# A helical minibinder against a DUF4365 domain

Target, a DUF4365 domain-containing protein from Streptosporangiales: MTRWKNANPTNLGAAAAAEFALSGYQVFRPLVDDRGVDLLIDRGDGQHLLVQVKSSRLNYVFMRKKVFPLDDFRALALLVYPPDSEQPELFVIPAAAWRTPAPPLVSRDYDKPGLKSPPEWGVNFSRTWRSQLAPWRMKPGDLLPTAFESTSPS

Starting binder, 82 residues: GLSEKEEKKVEKKIKKVAKVLLAKLPDNFAKMTNEERIELLEETYEGHEELYDTETEEAQEIGMGIIYNAIDLALEIFEEEN

Structure prediction before any mutation:
């Protein structure tokens, strides 16, 4: 279950798929989207990327930690819509980035007594932190960052 | 998405939470690093748990958005006044 279903459910997944396709990637959409995966991207070398798509007008998104493990084949596709633009900016954040969470990345366990929320991995892209998304910007025609490849070959 | 009316309600809530955060600043806040200030403001969720400990993921995303934007606003106001 993804946030895009509640905010821009059909258009959000299609918008992200279109951006990956413009970069030459073959994109698959699950028939059933109840596992925290909105897209599967064929990377062209027998590997694939499991992608969850999110967007927010209030500049915070999250995934429950239970359905977003920090493996090397998973990413968040964050769509950010500038004011007065129908074209989003795409940021592709590897799940592995949350292994060392620092702003704009958030780790919340809600382990204070009385809290009921499940643990989450988040992105705070409010005004203070918005520019820190830049390393993950994927412009039309860009390749996926090398950070999604296996460990250094040397 | 949020309607224009819903966005205005959210903006009013951001301002209210920012005022609460500013009212609770310790005397030594001006001497803290930016990281210490942000950490302190994030720890002052007291009285705001209803915003993020909610029944739905959508409401939780909106509530956390309000808190983070209120922290931004509180820091901006503090810097303008000091």
């Amino acid at each position: 279950m993804t946030r895009w279903k509640n905010a821009n459910p059909t258009n959000l997944g299609a918008a992200a798929a279109a951006e990956f396709a413009l970069s030459g990637y073959q994109v698959f959409r699950p028939l059933v989207d109840d596992r925290g995966v909105d897209l599967l991207i064929d990377r062209g070398d027998g590997q694939h990327l499991l992608v969850q798509v999110k967007s927010s007008r209030l500049n915070y998104v999250f995934m429950r930690k239970k359905v977003f493990p920090l493996d090397d084949f998973r990413a968040l596709a964050l769509l950010v819509y500038p004011p007065d633009s129908e074209q989003p900016e795409l940021f592709v954040i590897p799940a592995a980035a949350w292994r060392t969470p620092a702003p704009p990345l958030v780790s919340r366990d809600y382990d204070k007594p009385g809290l009921k929320s499940p643990p989450e991995w988040g992105v705070n892209f409010s005004r203070t932190w918005r520019s820190q998304l830049a390393p993950w910007r994927m412009k039309p025609g860009d390749l996926l960052p090398t950070a999604f490849e296996s460990t250094s070959p040397s | 998405g949020l309607s224009e009316k819903e966005e205005k309600k959210v903006e009013k809530k951001i301002k209210k939470v920012a005022k609460v955060l500013l009212a609770k600043l310790p005397d030594n806040f001006a001497k803290m690093t930016n990281e210490e200030r942000i950490e302190l403001l994030e720890e002052t969720y007291e009285g705001h748990e209803e915003l993020y400990d909610t029944e739905t993921e959508e409401a939780q995303e909106i509530g956390m958005g309000i808190i983070y934007n209120a922290i931004d606003l509180a820091l901006e106001i503090f810097e303008e006044e000091n």

The site is a set of target strands bordered by loops. The strands display aromatic Y60 and F62 among charged K54, R64, R108 and E120. Binder helix 3 lies across them and reaches target residues 126–128, while the binder loop preceding it meets the target's 110–117 loop.

Structures and outcomes alike are computed, with each change's effect inferred from a predicted complex rather than measured. Each variant is built on, and compared with, the best design so far, called the incumbent.

## The N-terminus and the middle of the site

Once L2V is in the sequence, predicted affinity is about the same. Neither side chain makes steady contact with the target from this terminal loop, and the starting design remains the incumbent.

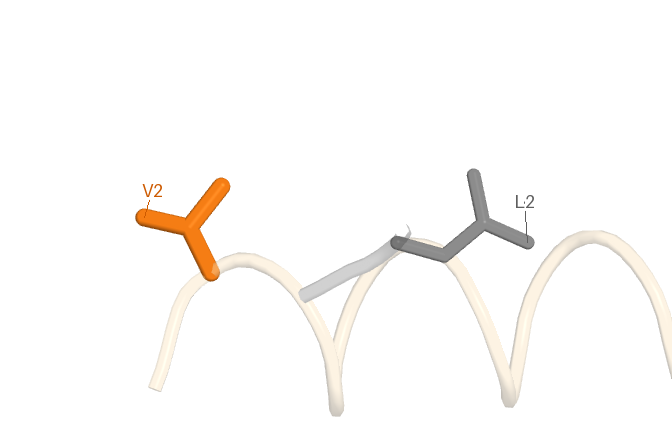
L2V, with the old binder overlaid on the new pose, shows the old side chain in gray and the new in orange; target residues, blue in these close-ups, are too distant to appear. Only one of the repeated predictions is pictured each time, with dashes for its possible hydrogen bonds; a bond that most other predictions lack is treated as absent in the text.

The computed effect of Q60Y on affinity is detrimental. Binder Q60, in helix 3, rests on target F62 and hydrogen-bonds to target Y110 and E120. Tyrosine keeps all of this and adds packing against E120, so the contacts do not explain the decline.

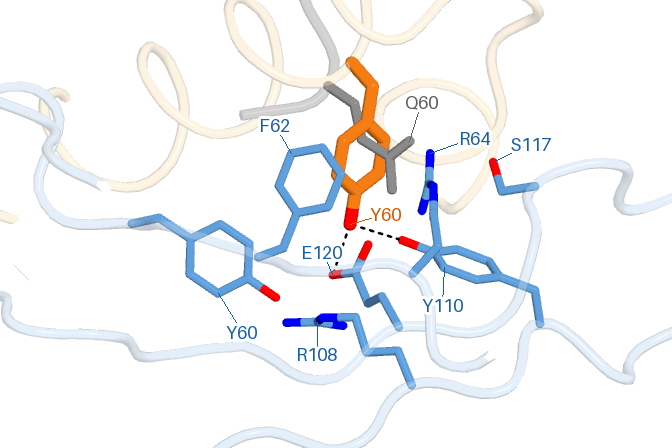
Q60Y among target Y60, F62, R108, Y110 and E120.

Variant V20I+Q60Y+E76D gives a predicted loss. Binder position 20 lies away from the target, and D76 preserves the salt bridge to target R127. The tyrosine keeps its hydrogen bonds, but binder Y52 and D53 lose some of their hold on the target loop. Q60Y, unfavorable alone, is the likeliest cause.

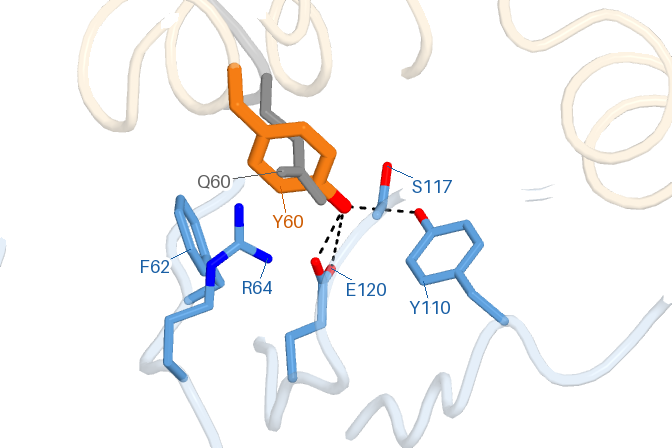
Q60Y beside target F62, Y110, S117 and E120.

## The binder loop and the charged contacts

With G1Y+L2Q+D53E in place, affinity is expected to fall. The terminal positions have no lasting target contact before or after. Binder D53, however, packs against target L115 and K116 and hydrogen-bonds to the K116 and S117 backbone and the S117 side chain. Glutamate loses all of this, suggesting that an extra methylene carries the carboxylate past its partners.

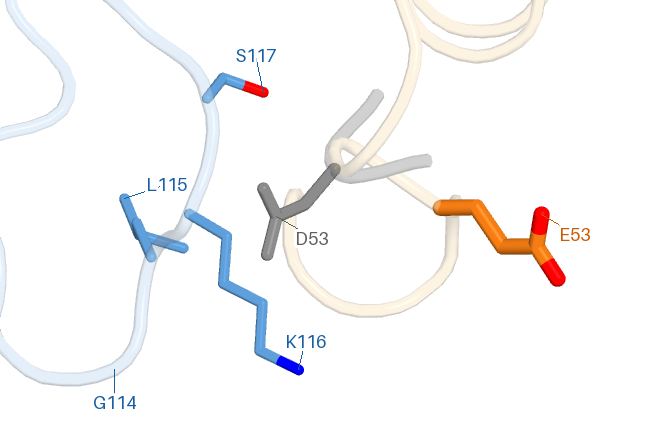
D53E next to target G114, L115, K116 and S117.

Little effect on affinity is expected from N34L+T54G+Q60R. Binder position 34 stays out of contact. G54 gains a backbone hydrogen bond to target S117, which threonine only grazes. R60 keeps its contacts with target F62 and Y110 and forms a salt bridge with E120. Lost packing by binder E49 and Y52 may offset these gains, and the replacements are not retained.

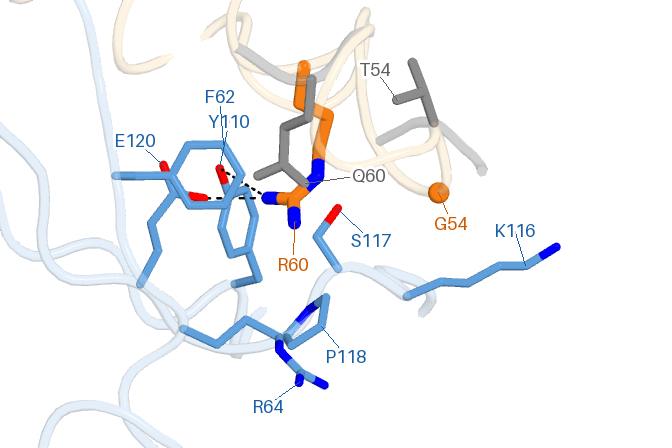
Q60R and T54G with target F62, Y110, S117 and E120.

Variant E49A+T54R+D72A comes out at predicted parity. Binder A49 gives up the salt bridge to target K112, and A72 gives up the hydrogen bonds to target residues 126–128. R54 packs against target S117, and binder E46 picks up target R108. Either these gains compensate or the lost contacts contribute less than their appearance suggests.

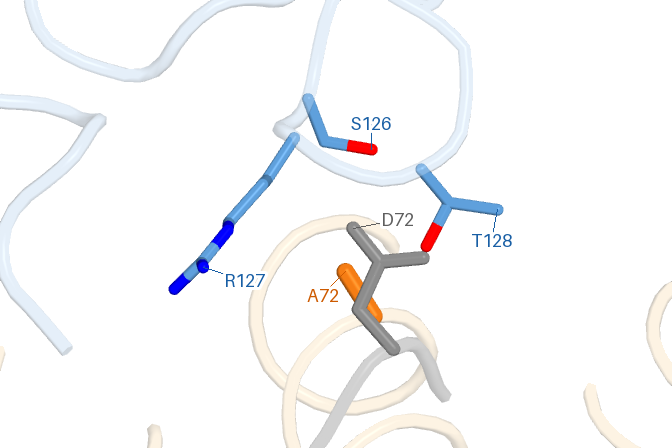
D72A facing target S126, R127 and T128.

Once E57K+E58Y+E61A is introduced, modelled affinity is roughly unchanged. Binder E57 and E61 both pack on target F62 and pair with target R64 and K54, respectively. Both salt bridges disappear, while position 58 stays uninvolved. The binder shifts, and its M64 reaches target Y110 and E120, so a different fit may make up the difference.

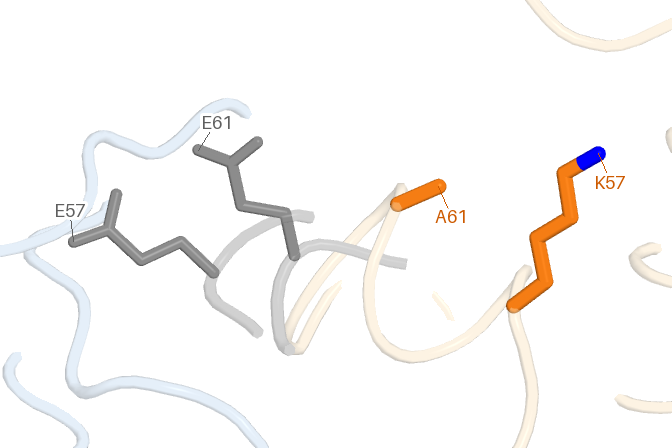
E61A and E57K, with the old binder overlaid on the new pose and no target residue near enough to draw.

## Helix 3 and its flanking contacts

The predicted effect of E57W is detrimental. Tryptophan lies against target R64, but the salt bridge and the packing on target F62 are gone. Binder D53 also loses its bonds to target S117, so the bulky ring may disturb the neighboring loop.

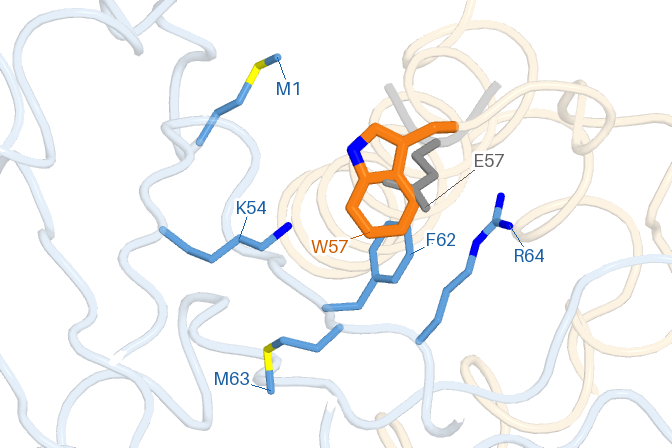
E57W near target K54, F62 and R64.

Variant E57G also brings a predicted loss. Glycine scarcely reaches target F62 or R64, the binder moves, and its Y52 and D53 shed contacts. Glycine's poor helix propensity may add to the cost of removing the acid.

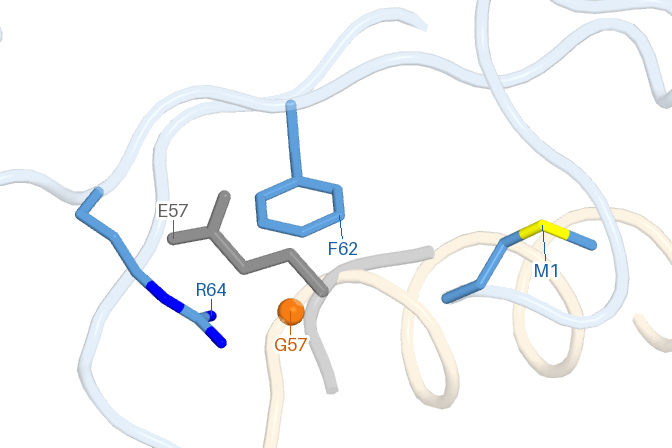
E57G opposite target M1, F62 and R64.

With D53Q+E61G+D72N, computed affinity is far lower. Binder Q53 only brushes target K116, G61 loses target K54 and F62, and N72 trades target residues 126–128 for a hydrogen bond to N124. The binder shifts as well. Acids spread along the interface vanish together, so no single replacement can be blamed.

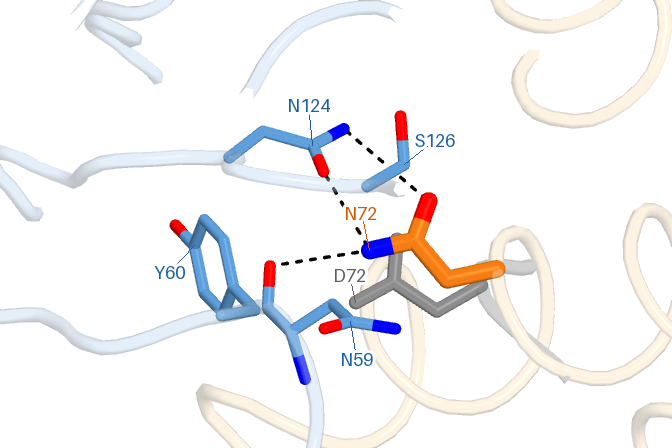
D72N near target N59, Y60, N124 and S126, with the old binder overlaid on the new pose.

The modelled effect of Y52F+E58R+E61Y on affinity is unfavorable. Without its hydroxyl, binder residue 52 no longer packs firmly against target Y110 and L115. R58 finds no partner. Y61 leaves target K54 and F62 for S56 and L58, while binder I62 loses its packing on L58. The changes at 52 and 61 are both plausible causes.

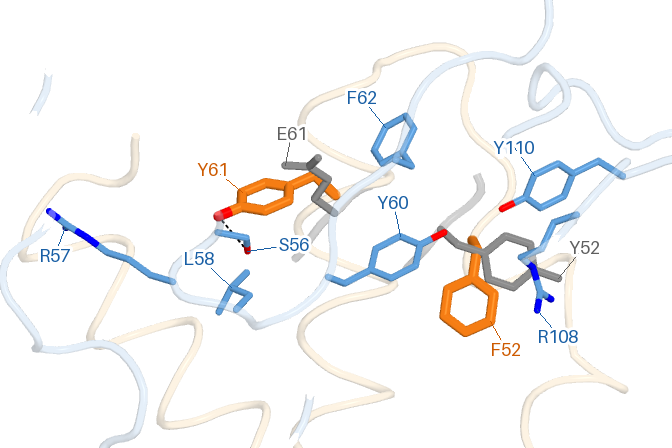
E61Y and Y52F with target S56, L58, F62 and Y110.

Variant Y68P gives a large predicted loss. Binder Y68 packs against target Y60 and N124, and with proline no reliable bound arrangement emerges. Proline removes the aromatic surface and a backbone hydrogen-bond donor, probably distorting helix 3.

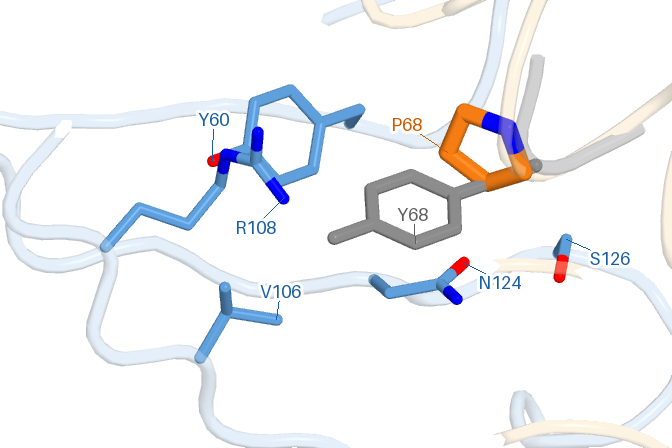
Y68P overlaid on the earlier design's pose, near target Y60, R108 and N124.

Once E61R is in the sequence, predicted affinity is lower. Arginine still packs on target F62 and gains a hydrogen bond to S56, but cannot pair with K54. Since alanine is tolerated here in one combination, placing a positive charge near that lysine may matter as much as losing the salt bridge.

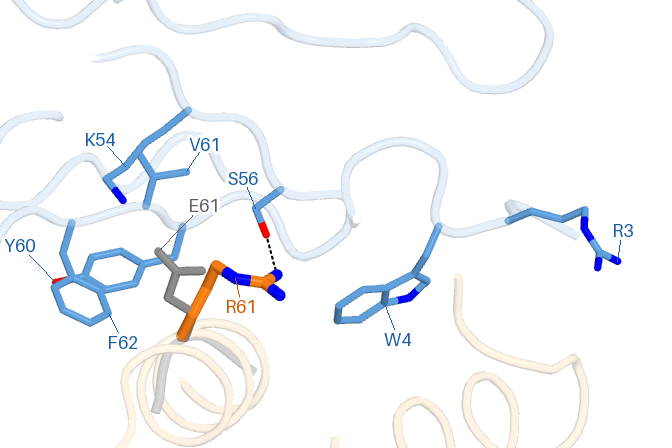
E61R among target K54, S56 and F62.

The computed effect of L2E+E61G+D72N is strongly detrimental. The binder's placement is too uncertain for contacts to be read. E61G and D72N have now appeared together in two large losses, which implicates one or both. Alanine is tolerated at each position, so missing contacts are probably only part of the reason; glycine and asparagine also favor helices less.

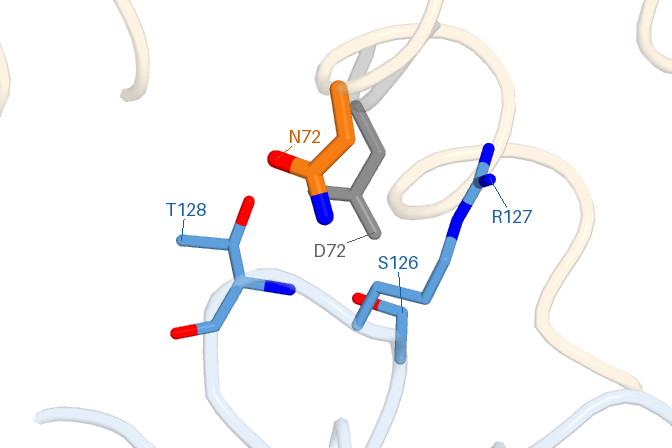
D72N overlaid on the earlier design's pose, beside target S126, R127 and T128.

Variant L2Y+Y52M+D72Q shows a predicted loss. Binder Y2 gains packing on target R57, but M52 loses the tyrosine's contacts with target Y110 and L115. Q72 hydrogen-bonds only to target S126. The shares of the loss cannot be separated, and the starting design is still the incumbent.

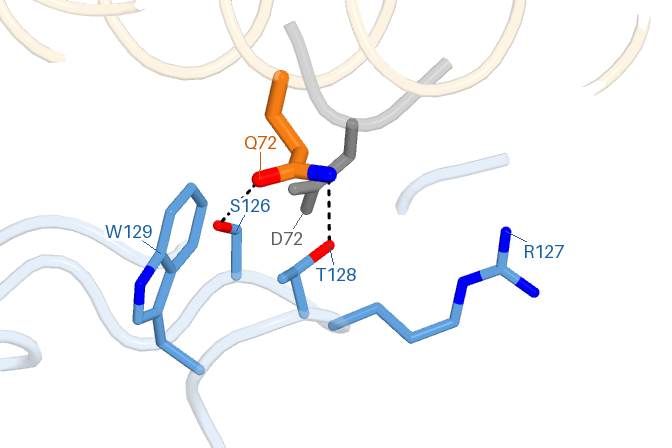
D72Q with target S126, R127, T128 and W129.

## Around target Y110 and E120

With T54G+E57D+Q60R, affinity is predicted to rise. Binder G54 bonds through its backbone to target S117, and D57 keeps the contacts with target F62 and R64. R60 pairs with target E120 and packs on F62, Y110 and S117, despite the like charge of R64 nearby. The earlier variant with T54G and Q60R only reached parity, hinting that the shorter acid helps, although that variant also carried N34L. All three replacements enter the new incumbent.

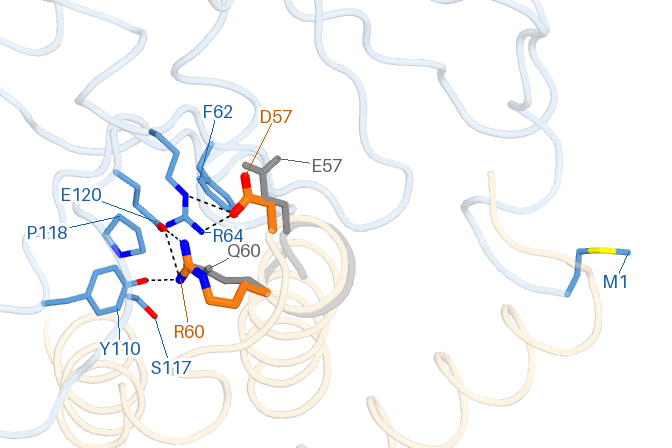
Q60R and E57D with target F62, R64, Y110 and E120.

The expected effect of Y45W+R60W+E76D on affinity is detrimental. Binder position 45 has no steady contact in either design, and D76 still pairs with target R127. W60 preserves the packing but exchanges the salt bridge to target E120 for a hydrogen bond, and binder G54 loses target S117. As with tyrosine, a ring may fit poorly here, though this variant does not isolate it.

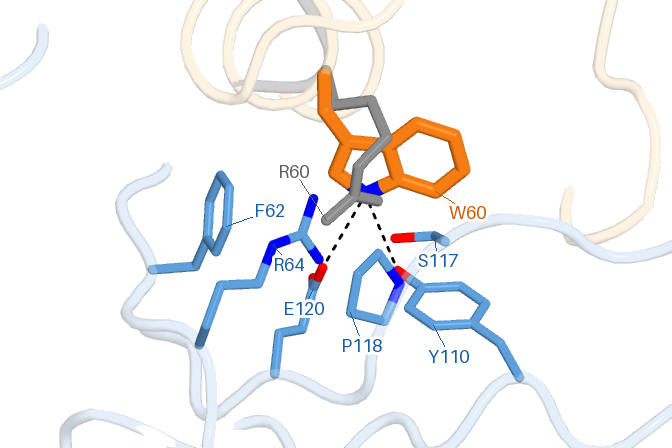
R60W among target F62, Y110, S117 and E120.

Variant M64K gives a large predicted gain. Binder M64, in helix 3, packs on target Y60 and R108. Lysine keeps the Y60 contact, adds packing on F62 and E120, hydrogen-bonds to Y110 and forms a salt bridge with E120. It apparently suits a spot with aromatic walls for its hydrocarbon stem and polar partners for its charged tip. Binder R60 gives up its bond to target Y110 and G54 its bond to S117, while binder Y45 and Y52 now engage Y110. The replacement is kept.

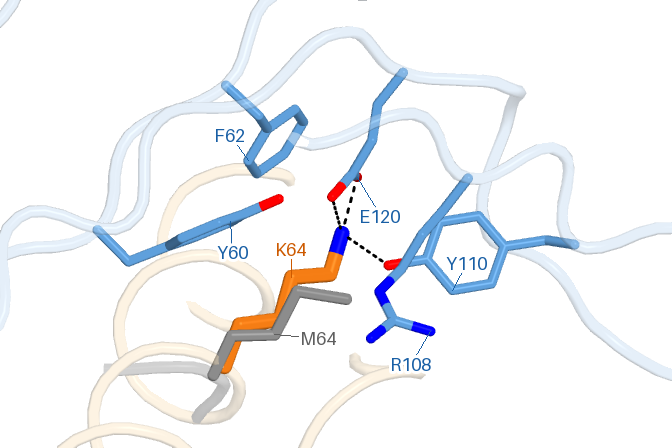
M64K among target Y60, F62, R108, Y110 and E120.

## What the target wants

The best design carries T54G+E57D+Q60R+M64K and is predicted, with a confidently modelled interface, to bind far better than the start.

Final sequence: GLSEKEEKKVEKKIKKVAKVLLAKLPDNFAKMTNEERIELLEETYEGHEELYDGETDEAREIGKGIIYNAIDLALEIFEEEN

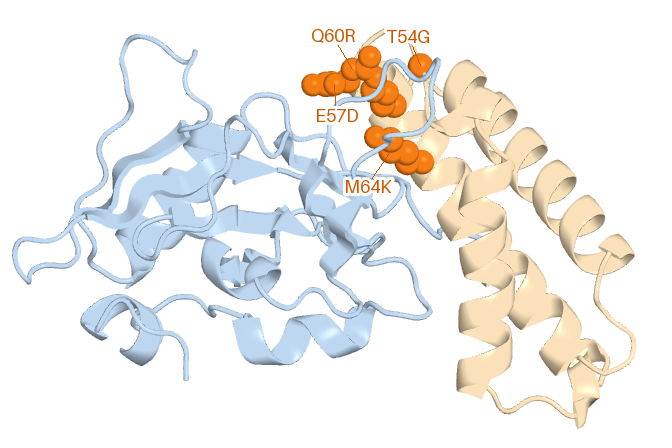
The final complex, with the target pale blue, the binder pale orange and the side chains that differ from the start as orange spheres.

The predictions favor a helix 3 that matches the target's mixed charges while covering its aromatic residues. The clearest preference is lysine at binder position 64, reaching target Y110 and E120. Acids at binder 57 and 61 suit target R64 and K54, although one shifted variant does without both. Binder 60 accepts glutamine or arginine, and Y68 supplies packing on target Y60.

In the binder loop, the models favor Y52 and the short acid D53 against target residues 110–117, with glycine accepted at 54. Binder D72 fits target residues 126–128 but is not indispensable, and the N-terminus shows no clear preference.

The predictions argue against aromatic rings at binder 60, tryptophan or glycine at 57, arginine at 61, proline at 68 and the pair E61G+D72N. Longer side chains at 53 also fare poorly, though only in combination with other replacements.